# Binder edits against a ParA family protein

The target is a ParA family protein from Gammaproteobacteria.

Target sequence: MSSIAIFNNKGGVGKSTMTYHLAYALAESGKKTLMIDLDPQSNLSLFVLDDEQIEEIWDAEDPFIEDYEKAKSDSSDVEFRKIHNAPRSIHYILKPSEDGQSEEQQLPPSIRVNNNLHLIPGRLTLHLFENKLSKQWSEAFLGEPQALRVITAIRRICKIYTEKLGFDVILIDTSPMSRYFK

Starting minibinder sequence: DREEFEELQKEFNRLWDKMAEAYEKLQRGEDPEKNRKKIKRLIPKMAKLAKKMLKLLDKFDDDMEDIFI

Backbone model:
């Protein structure tokens, strides 16, 4: 079964709104569709989710955003499973790769927006992630780039969600993150 | 074949640019009803193109294809 991952690197007025409406139309047509909000402004997530819902997600994962391995080791197995088995931001999901740690074998659930439409929400801390990625991309010219590991992790995450949950289409909202890549 | 997929991708990207232009005009207050209708017409066209691309990939037995806008 084939799938398409659409990387929207363009900026502009209404980008997140266009992403949402296109995803909604695909889902209405019977295609299982996932949206990933990789924009630090989090406009797509704020458009789709209630403020209370997004605050609950961000607050619960704060220690992991700070230091994933330390937060995991400080948690009991039960505590970790409660965090990891609930919907999480894309930054939380990418954090092991960002920190150079072992990848998780299972990924958190996506948020079900409607019958065929799901979301992995963004987070404002992605700005810090973009800064790190931009620096590592400059260094990639000189050797072993950490940026390639993180970019590979994004594609790995897409593949896992398509294989495990059967998504036909993934729309990744990456702008303005693309303006920090040279 | 692969050539047909690439033509569908080019058309998809062209329609995205037209939709973005319509949103810019709406922000500026230019002909709001005209531009809303344009966006409403373009969205199902783009969804149809995406579905055609999926159908072609099934023929080629591809697992996943990345598209950049």

All structures and binding effects here are model predictions, not experimental findings.

## 1. F12N, A47P, D62N

In the binder, first-helix Phe12 rests against target Ile6 and Leu22, second-helix Ala47 meets target Leu26, and loop residue Asp62 makes a backbone hydrogen bond to target Ser2.

With these edits, predicted binding is much weaker than for the starting design, which remains the current lead. No reliable pose emerges. Asparagine probably suits the hydrophobic patch poorly, and proline may distort the helix.

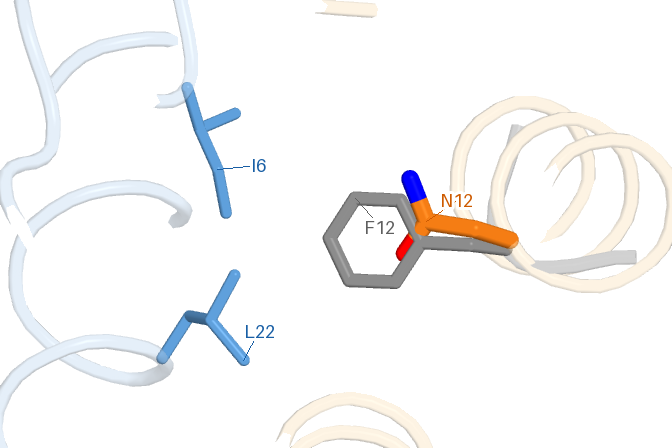
F12N laid onto the starting pose near target Ile6 and Leu22, with the old side chain gray, the new one orange and target residues blue. In every panel, a dashed line is a polar contact in that particular model; the discussion ignores those that don't recur across predictions.

## 2. M19Q, I43F, I67G

The binder's Met19 touches target Met18, and its Ile43 touches target His21. Ile67, in the binder's terminal strand, lies against target Ile4 and Ile6 and pairs with the target backbone.

The model suggests these edits leave affinity far lower. The binder's placement is uncertain, but glycine removes a hydrophobic side chain and plausibly loosens the strand.

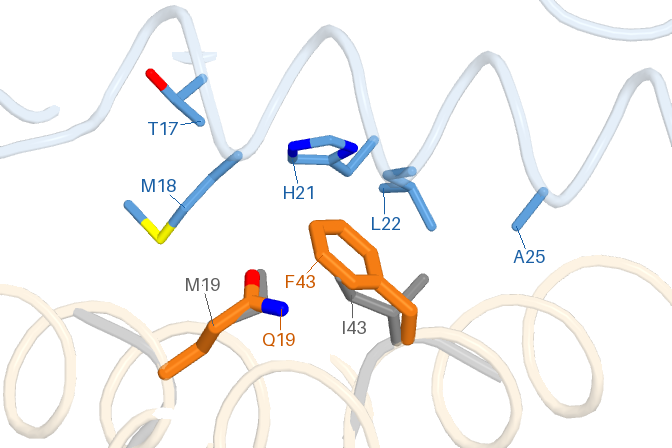
I43F and M19Q laid onto the starting pose near target Met18, His21 and Leu22.

## 3. A20R, L54F

Binder Ala20 faces target Met18, while second-helix Leu54 nestles among target Ser3, Ile4, Lys31 and Asp168.

This variant is expected to bind much worse and has no dependable pose. Both replacements are bulkier, so either may crowd the interface.

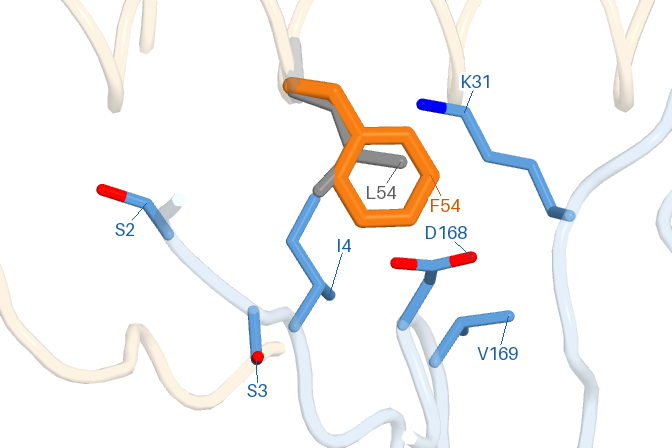
L54F among target Ser3, Ile4, Lys31 and Asp168.

## 4. A47N, L54M, D63Q

Alongside the binder's Ala47 and Leu54, which contact target Leu26 and the Ile4 region, this variant changes Asp63, a loop residue hydrogen-bonded to target Ser3.

Predicted binding is far weaker than for the current lead, and no convincing complex forms. Polar asparagine beside a leucine is one possible cause.

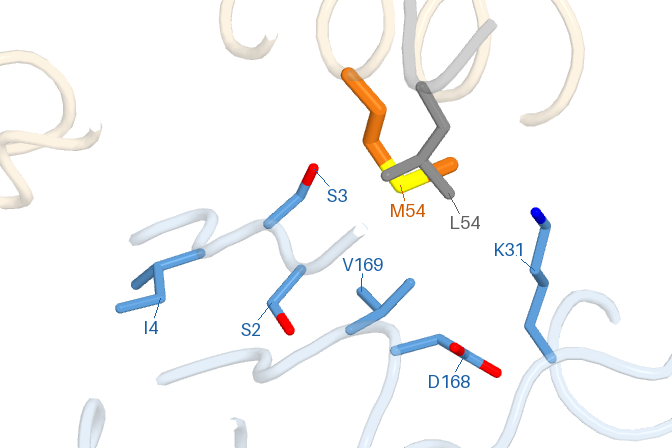
L54M near target Ser3, Ile4 and Lys31.

## 5. L57Y, I67F

Binder Leu57 and Ile67 both touch target Ile4. Leu57 also makes a backbone hydrogen bond to target Ser2.

The model suggests a large drop in affinity. Tyr57 merely leans on Ser2, losing the bond and the Ile4 contact, while Phe67 keeps its predecessor's contacts. Binder Phe5 now reaches Ile4, and binder Asp63 nears the like-charged target Glu163. The rings may fit poorly around Ile4.

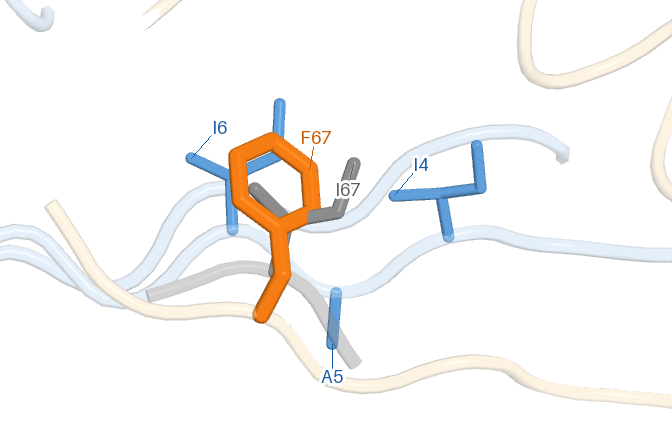
I67F beside target Ile4, Ala5 and Ile6.

## 6. A47E, K51A

A helical turn apart on the binder, Ala47 meets target Leu26 and Lys51 lies along target Ser29 and Lys31.

With both replaced, the binder is predicted to bind far worse, and its position is unresolved. Glutamate brings charge to a nonpolar contact, while alanine probably lacks lysine's reach.

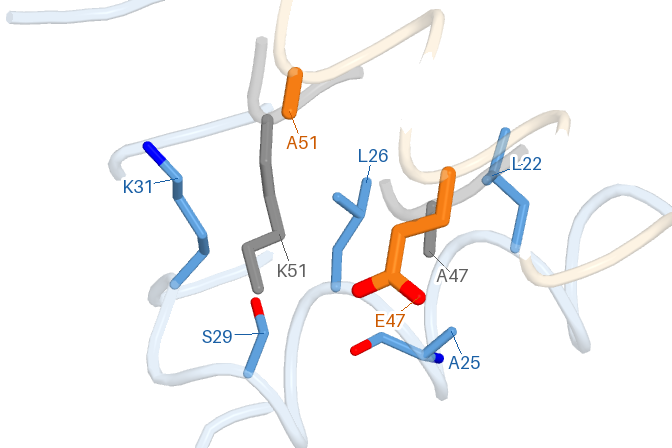
A47E and K51A near target Leu26, Ser29 and Lys31.

## 7. F12L, M64T, I69E

Binder Phe12 covers target Ile6 and Leu22. In the binder's strand, Met64 touches target Ser3, Cys158 and Lys159, and Ile69 touches target Ile6, Asn8 and Lys10.

Modelled binding is much weaker than for the current lead, with no trustworthy pose. Smaller side chains and a charge near Ile6 could each erode hydrophobic packing.

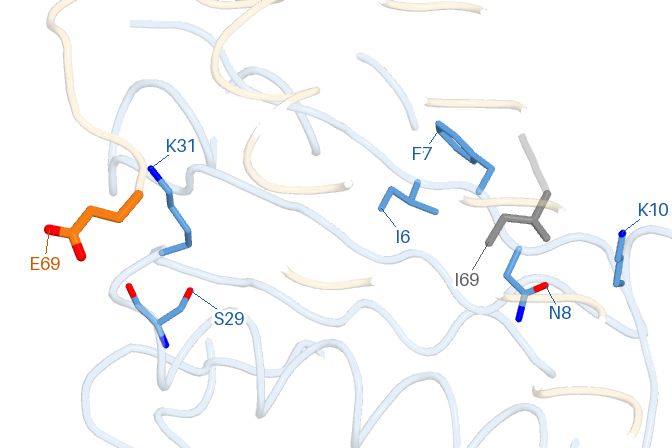
I69E laid onto the starting pose near target Ile6, Asn8 and Lys10.

## 8. F12H, A47T

The binder's Phe12 and Ala47 contact a hydrophobic surface formed by target Ile6, Leu22 and Leu26.

The model suggests these edits leave affinity far lower, and it cannot place the binder reliably. Both add polarity, and threonine is a poor helix former, though neither edit is isolated.

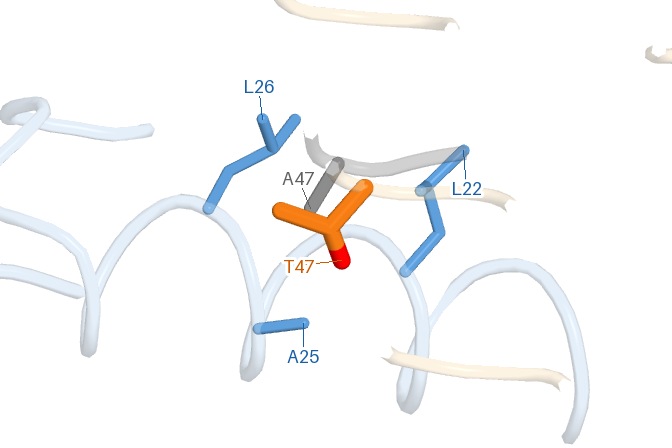
A47T near target Leu22, Ala25 and Leu26.

## 9. Y23Q, L54F, D58A

Binder Tyr23, in the first helix, touches target Gly14, Thr17 and Met18. Binder Leu54 reaches target Ile4, and Asp58 hydrogen-bonds to target Ser2.

This variant is expected to bind much worse. Gln23 loses Thr17, Phe54 loses Ile4, and Ala58 only grazes Ser2; binder Asp63 also approaches target Glu163. The second helix's grip on the target's N-terminus may be loosened.

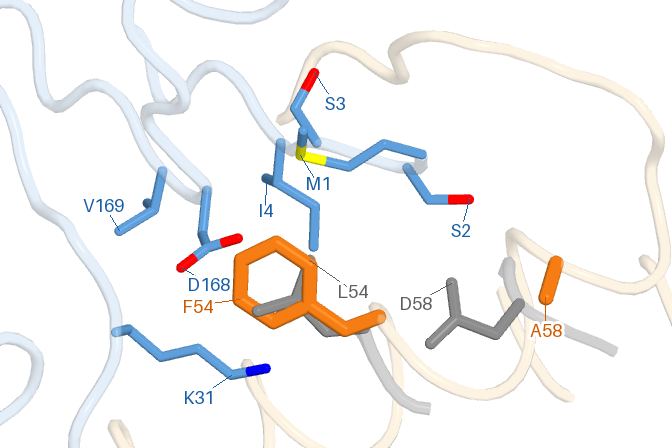
L54F and D58A near target Ser2, Ser3, Ile4 and Lys31.

## 10. D62Q, F68W

Binder Asp62 bonds to target Ser2 through the backbone, and strand residue Phe68 rests on target Phe7.

Predicted binding is about the same as for the current lead, so neither edit is kept. Gln62 retains the bond, which presumably needs no particular side chain. Trp68 keeps Phe7 and adds target Asn9, without evident benefit.

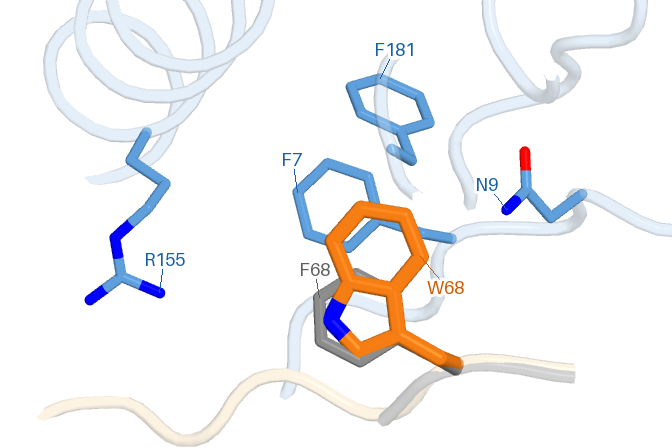
F68W beside target Phe7 and Asn9.

## 11. I43H, M46F

On the binder's second helix, Ile43 meets target His21 and Met46 meets target Leu22.

The model suggests affinity falls sharply, and it finds no secure pose. Rigid rings may fit poorly against this target helix.

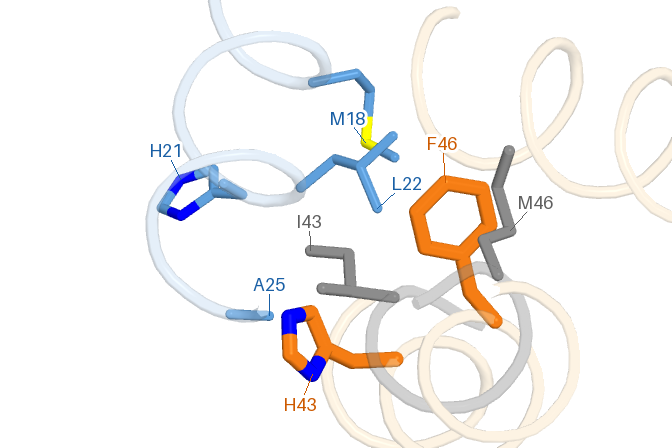
I43H and M46F facing target His21 and Leu22.

## 12. Y23Q, D66E

Binder Tyr23 touches target Gly14, Thr17 and Met18. Strand residue Asp66 lies against target Phe7 and forms a salt bridge with target Arg155.

With this pair, the binder is predicted to bind better, and the variant becomes the current lead. Gln23 again gives up Thr17, Glu66 preserves both contacts, and binder Asp58 loses its bond to the target Ser2 backbone. These contacts do not explain the gain, although glutamate's extra reach might suit the salt bridge. Y23Q now seems unlikely to have caused variant 9's decline.

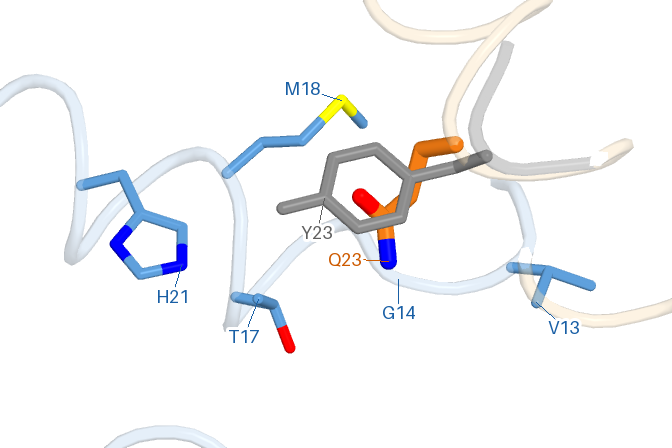
Y23Q near target Gly14, Thr17 and Met18.

## 13. Q27E, M64E

Binder Gln27 touches target Val13. In the current lead, Met64 contacts target Ser3, Ala5, Cys158, Lys159 and Thr162.

Predicted binding is essentially unchanged, and the lead stands. Glu27 still meets Val13. Glu64 trades its packing for a hydrogen bond to Thr162 and sits near the like-charged target Glu163, effects that may cancel.

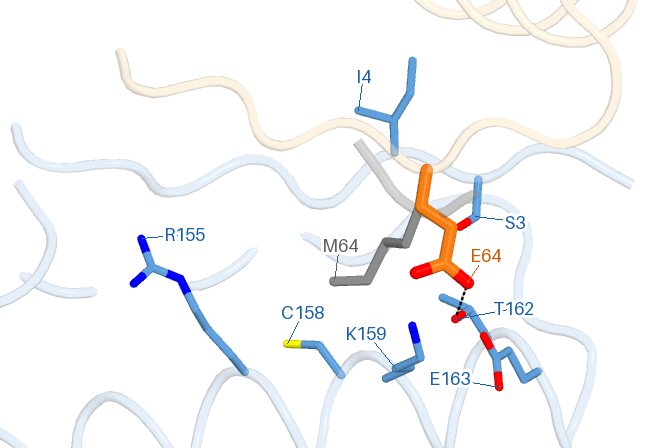
M64E near target Lys159, Thr162 and Glu163.

## 14. D63E, I69V

Binder Asp63 now only skims target Ser2 and Ser3. Ile69 touches target Ile6, Asn8 and Lys10, with backbone bonds to target Phe7 and Asn9.

The model suggests affinity stays about where it was, and the edits are dropped. Glu63 remains peripheral. Val69 loses Lys10 but keeps the other contacts, which probably matter more.

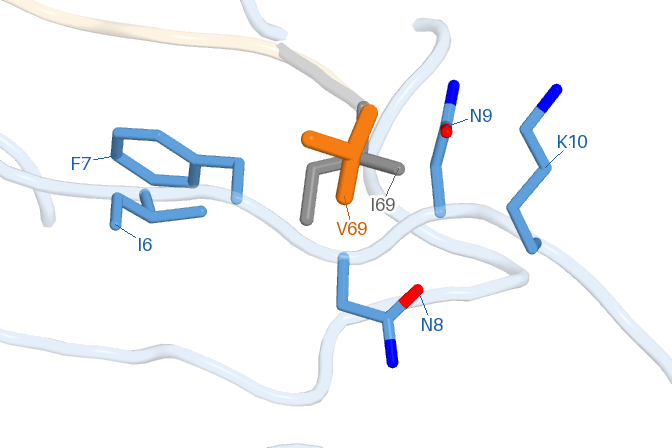
I69V near target Ile6, Asn8 and Lys10.

## 15. D62S, E65K

Binder Asp62 brushes target Met1 and Ser2, while Glu65 pairs with the backbone of target Ser3 and Ala5.

This variant is expected to bind about as well as the current lead, which stays. Contacts are unchanged, and the charge reversal is likely tolerated because position 65 engages through its backbone.

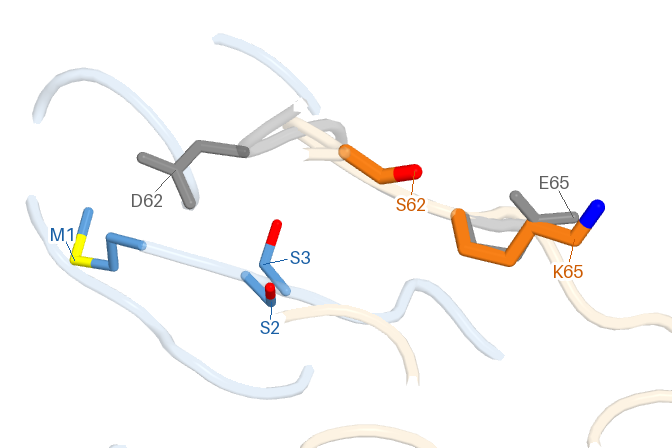
E65K and D62S near target Met1, Ser2 and Ser3.

## 16. M46L, A50V, F68H

Binder Met46 contacts target Leu22, nearby Ala50 scarcely reaches target Ile4 and Leu26, and Phe68 lies against target Phe7 and Phe181.

With these edits, predicted binding is stronger, making this the current lead. Leu46 largely withdraws from Leu22, but Val50 settles against target Leu26 and Val169. His68 keeps both aromatic neighbours and hydrogen-bonds to target Asn9. A filled hydrophobic gap and the new bond could each contribute.

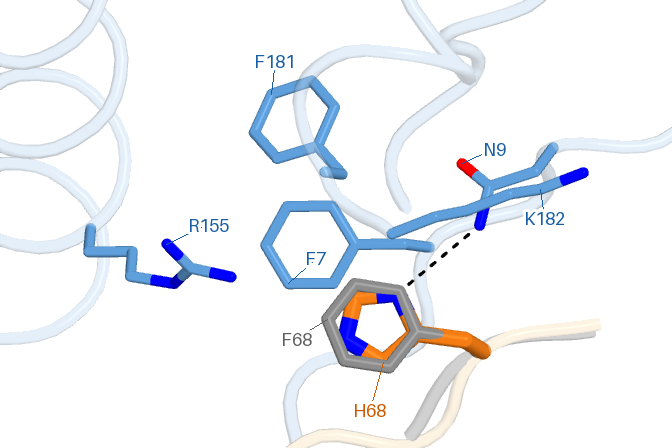
F68H near target Phe7, Asn9 and Phe181.

## 17. D58E, E65L

Binder Asp58 hydrogen-bonds to target Ser2, and Glu65 pairs with target Ser3 and Ala5.

The model suggests affinity is left roughly where it was, so neither edit is carried forward. Glu58 loses the bonds, while Leu65 keeps the pairing and adds target Ile4. Elsewhere, binder Leu54 gains target Asp168 and binder Met64 loses target Lys159. The changes may offset one another.

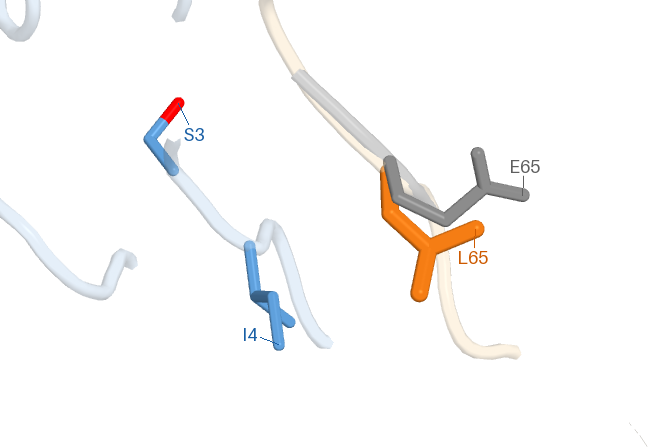
E65L beside target Ser3 and Ile4.

## What the predictions favor

The best design is variant 16, carrying Y23Q, M46L, A50V, D66E and F68H. It has a confidently modelled interface and is predicted to bind better than the starting design.

Final sequence: DREEFEELQKEFNRLWDKMAEAQEKLQRGEDPEKNRKKIKRLIPKLAKLVKKMLKLLDKFDDDMEEIHI

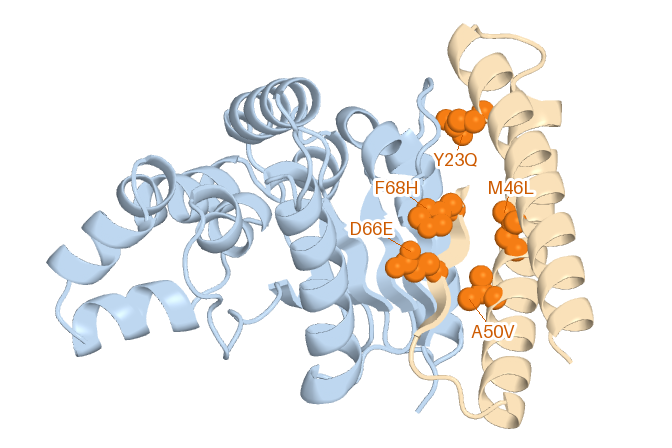
The final complex, with the target pale blue, the binder pale orange and side chains that differ from the start as orange spheres.

Because every variant combines edits, individual preferences are inferences. The predictions favor a binder strand paired along target Ser3 to Phe7, with branched hydrophobic residues at 67 and 69, an acid at 66 for target Arg155, and a ring at 68, where histidine can also bond to target Asn9.

On the binder's helices, they favor closely fitted nonpolar side chains against target Ile4, Ile6, Met18, Leu22 and Leu26: Phe12, Met19, small alanines at 20 and 47, Val50, Leu54 and Leu57. Binder Ile43 against target His21 also appears worth keeping. Trp16 and the Asp17 salt bridge to target Lys10 persist but are untested.

Binder positions 27, 62 and 65 appear more permissive. The changes to avoid, each seen only in much weaker predicted binders, are polar residues at 12 or 47, proline at 47, arginine at 20, new rings at 43, 46, 54, 57 or 67, glycine at 67 and glutamate at 69.